The target is the head-tail adaptor: MSTFTILKYDKTGKRNSLGQIIHDFQESSTFDGWIDFLGGEESNAQNAITADSTHIIITFETSLEISISDRVRFKDRDYEVTYVDNPMELDDHLEIFLKAVG

The starting antibody Fv, with its heavy chain (HC) and light chain (LC) each numbered sequentially: VH: EVQLVESGGGLVQPGRSLRLSCTASGFTFSNEIMSWVRQAPGKGLEWVAEIISKKLFLHTEYAESVKGRFTISRDDSKSIVYLQMNSLRTEDTALYYCTRATARKRSGDTRRYLFMDVWGKGTTVTVSS VL: DIQMTQSPSSVSASVGDRVTITCRASQSISYSLNWYQQKPGKAPKLLIYAADELESGVPSRFSGSGSGTDFTLTISSLQPEDFASYFCQQSLESPYTFGGGTKVEME

The two are predicted to dock like this:
Amino acid sequence: MSTFTILKYDKTGKRNSLGQIIHDFQESSTFDGWIDFLGGEESNAQNAITADSTHIIITFETSLEISISDRVRFKDRDYEVTYVDNPMELDDHLEIFLKAVG
Amino acid sequence: EVQLVESGGGLVQPGRSLRLSCTASGFTFSNEIMSWVRQAPGKGLEWVAEIISKKLFLHTEYAESVKGRFTISRDDSKSIVYLQMNSLRTEDTALYYCTRATARKRSGDTRRYLFMDVWGKGTTVTVSS
Amino acid sequence: DIQMTQSPSSVSASVGDRVTITCRASQSISYSLNWYQQKPGKAPKLLIYAADELESGVPSRFSGSGSGTDFTLTISSLQPEDFASYFCQQSLESPYTFGGGTKVEME
């Protein structure tokens, strides 16, 4: 089990040379879970929206505030959130589908 | 009643293989995290491996000392967890416990905390030339 | 990996004594600390999870405290059945490392 950081896109309090407020992904909160590679096209193809995903995080923190607009940082790597699922709406665990950022 | 019963331990030479089995009863095995913890003679406890439920993509994790040599797996239809131990070394000599891990909230907390609430009696593995 | 330093390694005590065992993590683990009891020839038994949550069926003379890096197991009045080894374990991240253990033995 590992600890992950949520990055949320928000105002930075900085301005560019044109006086515009700079927005960027900023560290928000942490959560615990397991990260794994998505192996096999059959496991990835179960939902077309998850087809571009490279990784999945499993967490018991079902009240976690995370969406597709967020990123996740783990071991100095950033991942785009591609999908968040609460399987069968049982509030047992979350499945957070990720795409590695280049 | 909740039980875990290990088997498959024995005396083997270095470089050989063994497969440990752990038979579970008294709970819904398919929903639970299963793990192996070992204890060398006169020593402390060392976590070895875990396997997460099928609902959670059967994720596996290993201690660095066994990674690439040991494989944890499960058969939910038989309620059995396995530890395939290849390329055994003398330092793998230990009593091997099967455990069930679960997560509960603390009072006043939304986070769940992991712990091992059920332990088997263990099966002994001795690796000696 | 998170290292768990447990002390003392052994303690000699009499029935009725207050026994205190400490555990220190090499980095913050929040409340992700468990305590196990192991009697000779037996498997470990869970006493306390999440630093201070008493497992069902465990006597109330056992208590846990702490968060972050420093944790304590206390036995308020030692009973004959409490002579055993005690292990802390962090469960924040794998590998879930154990402390070296504390043997509580009769004086």

All structures and binding effects here are model predictions, so experiments might show something different.

## HC I52Q

Which direction does predicted binding move with HC I52Q?

Result: Sharply downward. In the starting sequence, our working design, this CDR-H2 isoleucine rests against target W34. Glutamine offers the tryptophan a polar amide in place of hydrocarbon, probably a poor trade, though the mutant has no reliable pose to confirm it.

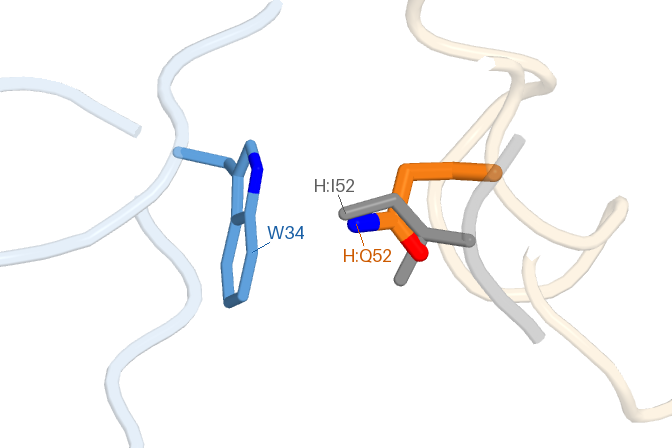
HC I52Q beside target W34, with the old side chain in gray, the new one in orange and the target residue in blue. Dashes in these pictures mark polar contacts in a single prediction; the discussion ignores those that don't recur across predictions.

## HC R111T

Does HC R111T improve predicted binding to the target?

Result: No, it makes it worse. HC R111, in CDR-H3, forms salt bridges with target D32 and E61 and a hydrogen bond to the backbone of target T30. The mutant's placement is uncertain, but a short, neutral threonine cannot supply that charge pairing.

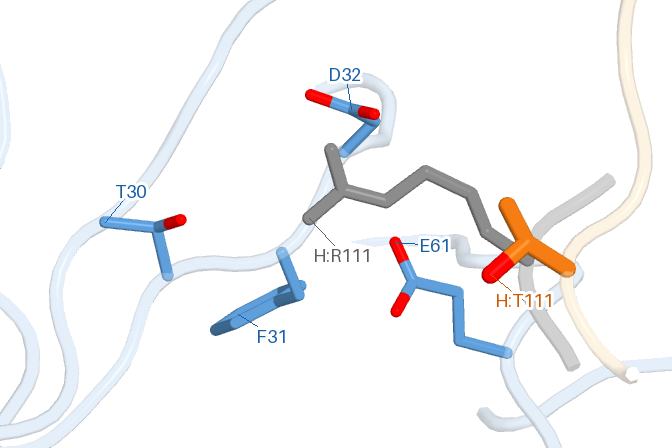
HC R111T with target T30, F31, D32 and E61.

## HC R111L

Does HC R111L make this antibody a better binder?

Result: No, it is predicted to be a far worse one. Leucine brings neither a charge nor a hydrogen-bonding group to the acidic patch that arginine engages. That likely explains the loss, although no dependable structure emerges to show why it fares worse than threonine.

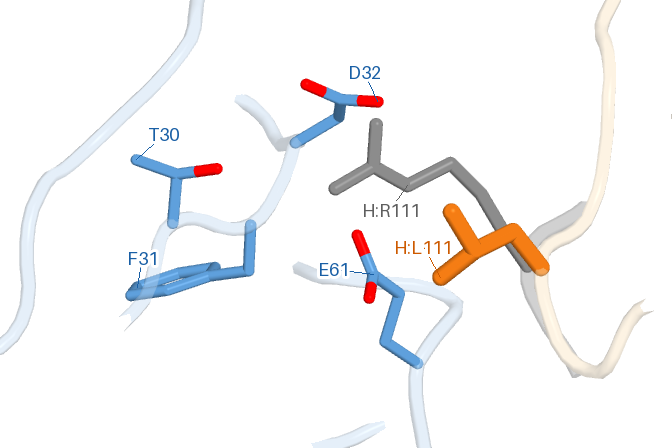
HC R111L laid onto the earlier design's pose, with target T30, F31, D32 and E61.

## HC E50V

Would the HC E50V mutant bind better or worse than the working design?

Result: Far worse, by prediction. HC E50, in CDR-H2, hydrogen-bonds to target W34, whose ring carries an NH donor. Valine's side chain cannot accept that bond, a plausible cause, though how the mutant sits is unresolved.

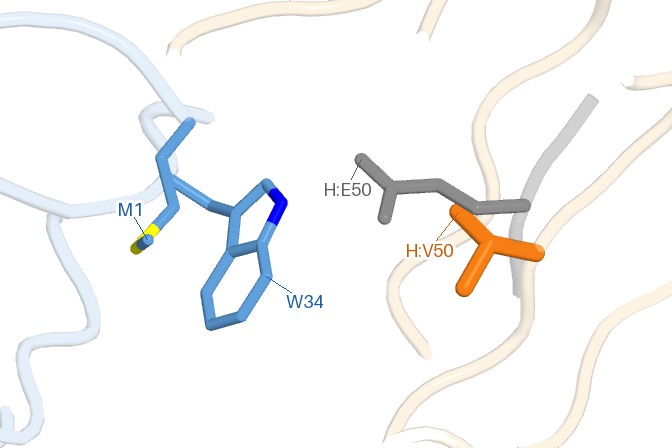
HC E50V with target M1 and W34.

## HC E50M

Which way does computed binding move with HC E50M?

Result: Downward, though less steeply than with valine. Methionine has roughly glutamate's reach but is a weak hydrogen-bond partner for target W34. Its pose is also uncertain, so we can only infer that length does not replace the carboxylate.

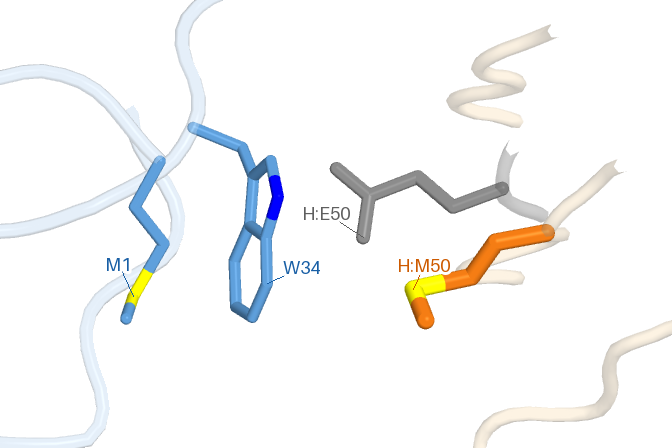
HC E50M with target M1 and W34.

## LC Y96F

Does LC Y96F improve binding to the target?

Result: No, predicted binding becomes much worse. This CDR-L3 tyrosine lies against target M1 and hydrogen-bonds to its backbone. The mutant cannot be placed with confidence, but phenylalanine lacks only the hydroxyl, which suggests that the hydrogen bond matters greatly.

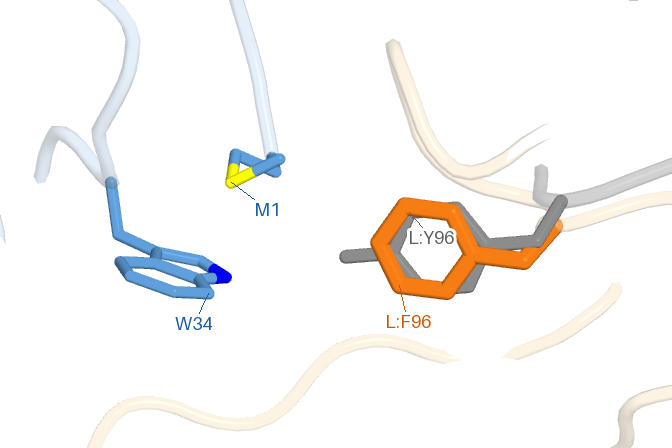
LC Y96F with target M1 and W34.

## HC H59R

Does HC H59R make this a better binder?

Result: No, a far worse one in the model. HC H59, in CDR-H2, fits against target W34 and D36 and hydrogen-bonds to the aspartate. Arginine could in principle pair with that acid, but it may be too long for the space. There is no trustworthy pose to check.

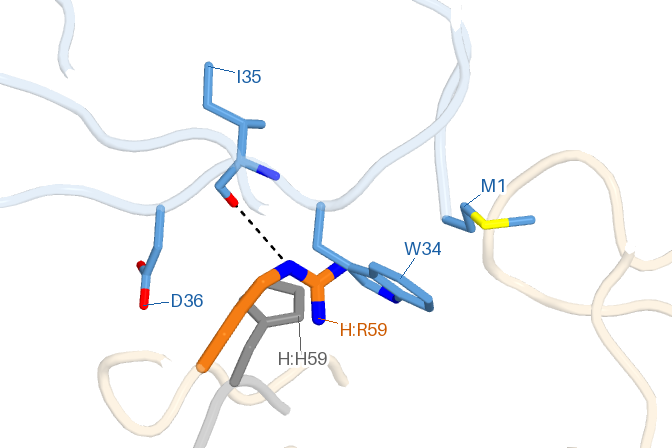
HC H59R with target M1, W34, I35 and D36.

## HC F57Y

Would HC F57Y bind better or worse than the working design?

Result: Neither; the prediction is about the same. The CDR-H2 phenylalanine covers target I56 and I58. Tyrosine keeps those contacts and also reaches target E42 and E95. The ring's hydrophobic packing seems to be what counts, and we keep phenylalanine.

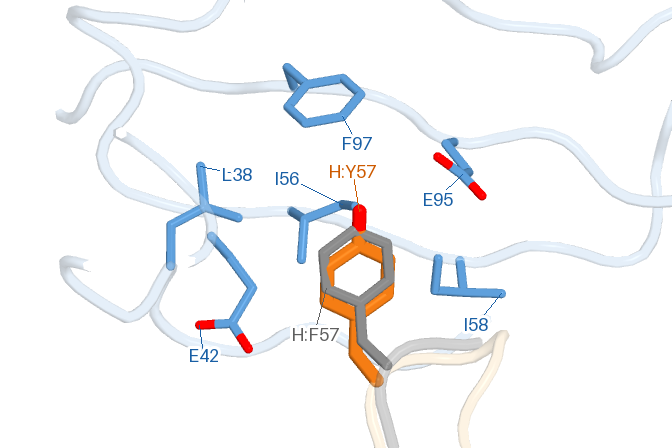
HC F57Y with target L38, E42, I56, I58, E95 and F97.

## HC A103E

Which direction does modelled binding move with HC A103E?

Result: Nowhere; it stays flat. Either residue at this CDR-H3 position touches target F60. Elsewhere, HC K54 gains contact with target F60 and H93, and HC F57 with target D36, while HC L56 loses target I58 and H93. These shifts may cancel, and the swap is not kept.

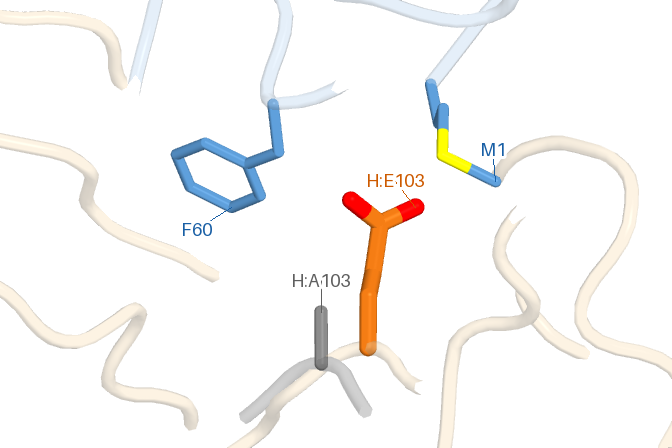
HC A103E with target M1 and F60.

## HC H59K

Does HC H59K improve predicted binding?

Result: No, it makes it far worse. Like arginine, lysine replaces a compact ring with a long, charged chain and leaves the binding pose in doubt. Positive charge near target D36 apparently cannot substitute for histidine's hydrogen bond there and its fit against target W34.

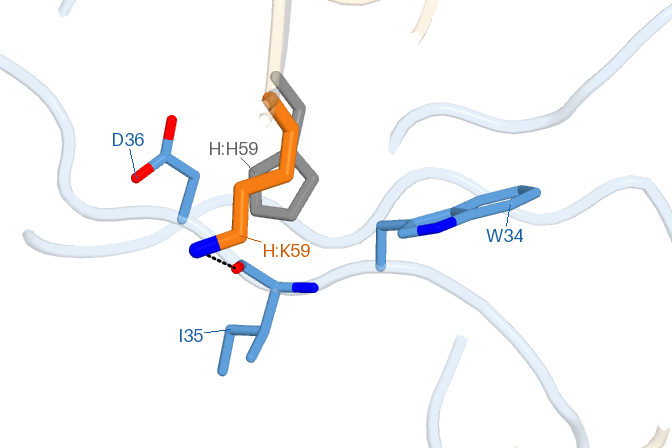
HC H59K with target W34, I35 and D36.

## LC L92I

Does LC L92I make the antibody a better binder?

Result: No, it is predicted to be no different. This CDR-L3 leucine only grazes target M1, S2, T3 and D32, and isoleucine brushes all but S2. HC F57 picks up target L38, without evident benefit. The working design is still the starting sequence.

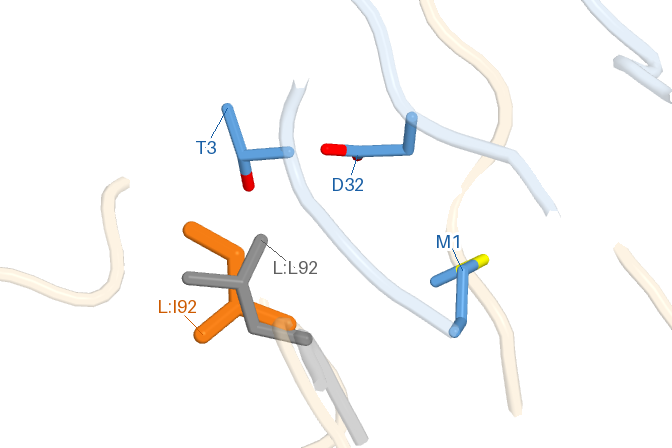
LC L92I with target M1, T3 and D32.

## HC S53P

Would the HC S53P mutant bind better or worse than the working design?

Result: Better, the model predicts. Neither serine nor proline at this CDR-H2 position keeps steady contact with the target. Elsewhere, however, HC E50 gains a hydrogen bond to the backbone of target M1, HC F57 meets target L38, and framework residue HC E61 settles against target W34. Proline restricts the backbone, so it may hold the loop in a shape that suits its neighbours. HC S53P joins the working design.

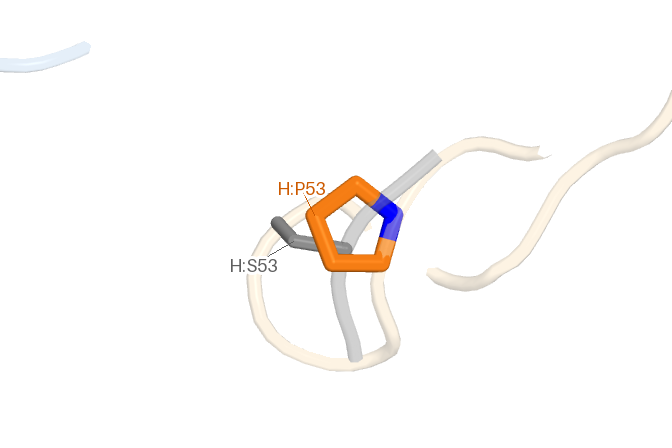
HC S53P, with no target residue close enough to be drawn.

## HC I52L

Which direction does predicted binding move with HC I52L?

Result: Upward. Leucine lies against target W34 as isoleucine does, preserving the hydrophobic character that glutamine lacks. HC F57 gains contact with target E95, and LC E93 a hydrogen bond to target T3. Meanwhile, target M1 loses its bond to HC E50 and its packing with HC L114, and HC F57 leaves target L38. This mixed exchange does not clearly explain the gain, though leucine's branching may fit the tryptophan better. The working design now carries HC I52L/S53P.

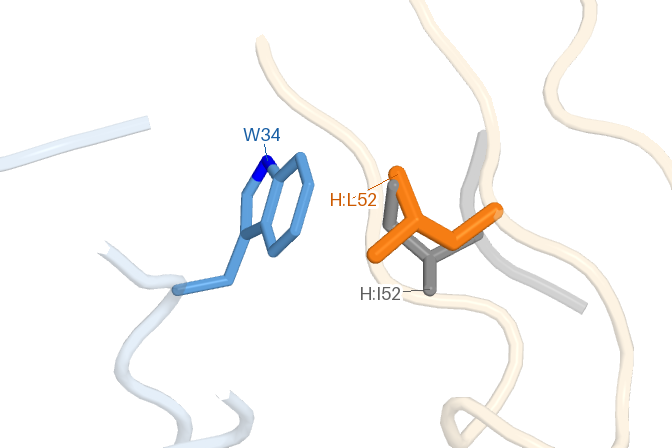
HC I52L with target W34.

## HC R112K

Does HC R112K improve binding to the target?

Result: No, it is roughly neutral in the prediction. This CDR-H3 arginine leans on target F60, and lysine does the same. The contact apparently has no special need for arginine's guanidinium group. The working design is unchanged.

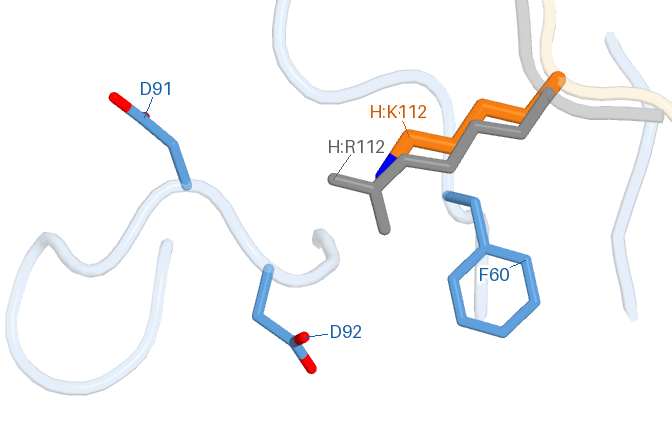
HC R112K with target F60, D91 and D92.

## HC I33L

Does HC I33L make this a better binder?

Result: No, computed binding is about the same. The CDR-H1 isoleucine touches target W34 and F60, whereas leucine retains only W34. Other binder residues also cover target F60, which may be why the loss is tolerated. We keep isoleucine.

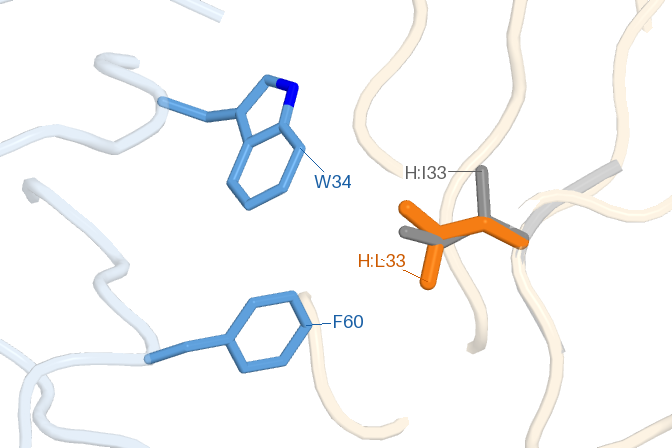
HC I33L with target W34 and F60.

## LC S91A

Would LC S91A bind better or worse than the working design?

Result: Neither; it is expected to bind about equally well. Serine and alanine at this CDR-L3 position both make only glancing contact with target M1, so the hydroxyl seems to contribute little. The swap is not carried forward.

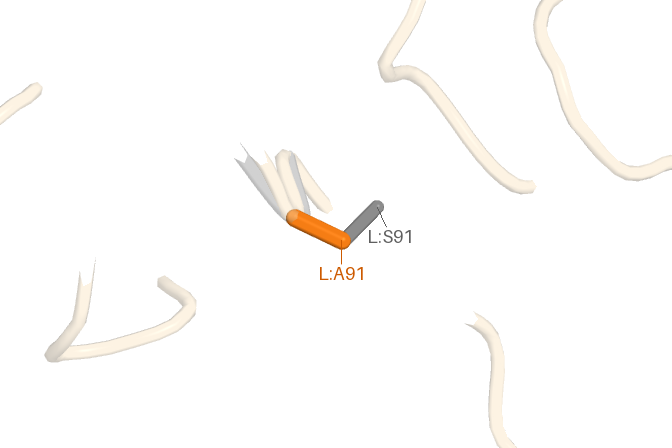
LC S91A, with no target residue near enough to be drawn.

## HC R112F

Which way does modelled binding move with HC R112F?

Result: Upward. Where arginine packs only against target F60, phenylalanine nestles among target M1, D32, W34, F60 and E61. A flat, nonpolar ring probably fills this partly aromatic surface better than a flexible, charged chain, which would also explain why lysine changes little. HC R112F enters the working design.

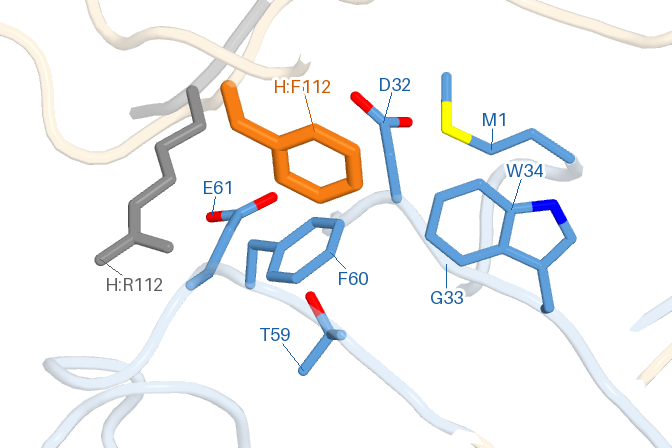
HC R112F with target M1, D32, G33, W34, T59, F60 and E61.

## HC R111Y

Does HC R111Y improve predicted binding?

Result: No, it makes it far worse. In the working design, HC R111 hydrogen-bonds to target T30, forms a salt bridge with target D32 and lies along target E61. Tyrosine keeps only the E61 contact, and neighbouring HC F112 loses touch with target W34. As with threonine and leucine, the missing charge and hydrogen bond are the likely cause. Arginine stays.

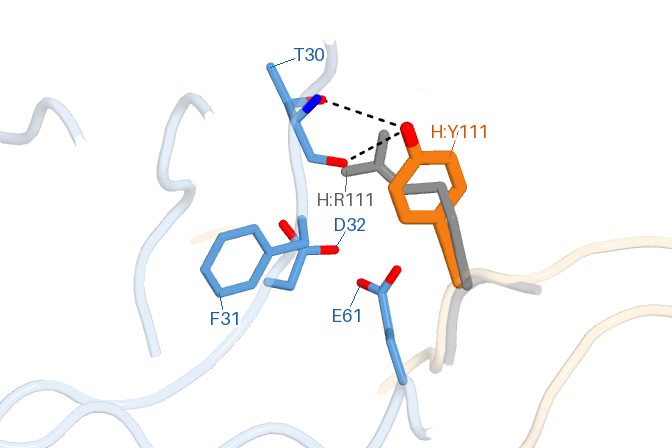
HC R111Y with target T30, F31, D32 and E61.

## What the target wants

The best design carries HC I52L/S53P/R112F and is predicted to bind far better than the start, with a confidently modelled interface.

Its sequence: VH: EVQLVESGGGLVQPGRSLRLSCTASGFTFSNEIMSWVRQAPGKGLEWVAEILPKKLFLHTEYAESVKGRFTISRDDSKSIVYLQMNSLRTEDTALYYCTRATARKRSGDTRFYLFMDVWGKGTTVTVSS VL: DIQMTQSPSSVSASVGDRVTITCRASQSISYSLNWYQQKPGKAPKLLIYAADELESGVPSRFSGSGSGTDFTLTISSLQPEDFASYFCQQSLESPYTFGGGTKVEME

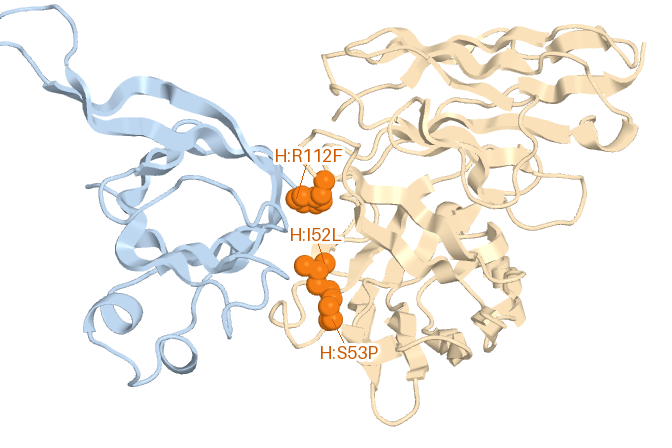
The whole final complex, with the target in pale blue, the binder in pale orange and the side chains of HC I52L/S53P/R112F as orange spheres.

The predictions favor hydrophobic cover for target W34 and F60: leucine at HC 52, phenylalanine at HC 112, and isoleucine or leucine at HC 33. Beside these, phenylalanine or tyrosine at HC 57 covers target I56 and I58. Proline at HC 53 appears to help indirectly, perhaps by shaping CDR-H2.

Around that core, they favor specific polar partners: glutamate at HC 50 for target W34, histidine at HC 59 for target D36, arginine at HC 111 for target T30 and D32, and tyrosine at LC 96 for the backbone of target M1. In the final model, HC E61 and LC S94 also bond to that backbone, LC E93 bonds to target T3, HC K55 pairs with target D92, and HC L56 touches target I58, F60 and H93, though no swap tests these.

The predictions argue against a polar amide at HC 52, long cationic side chains at HC 59, and removing the charge at HC 50 or HC 111 or the hydroxyl at LC 96. Conservative swaps at the fringe, such as those at LC 91 and LC 92, are expected to change little.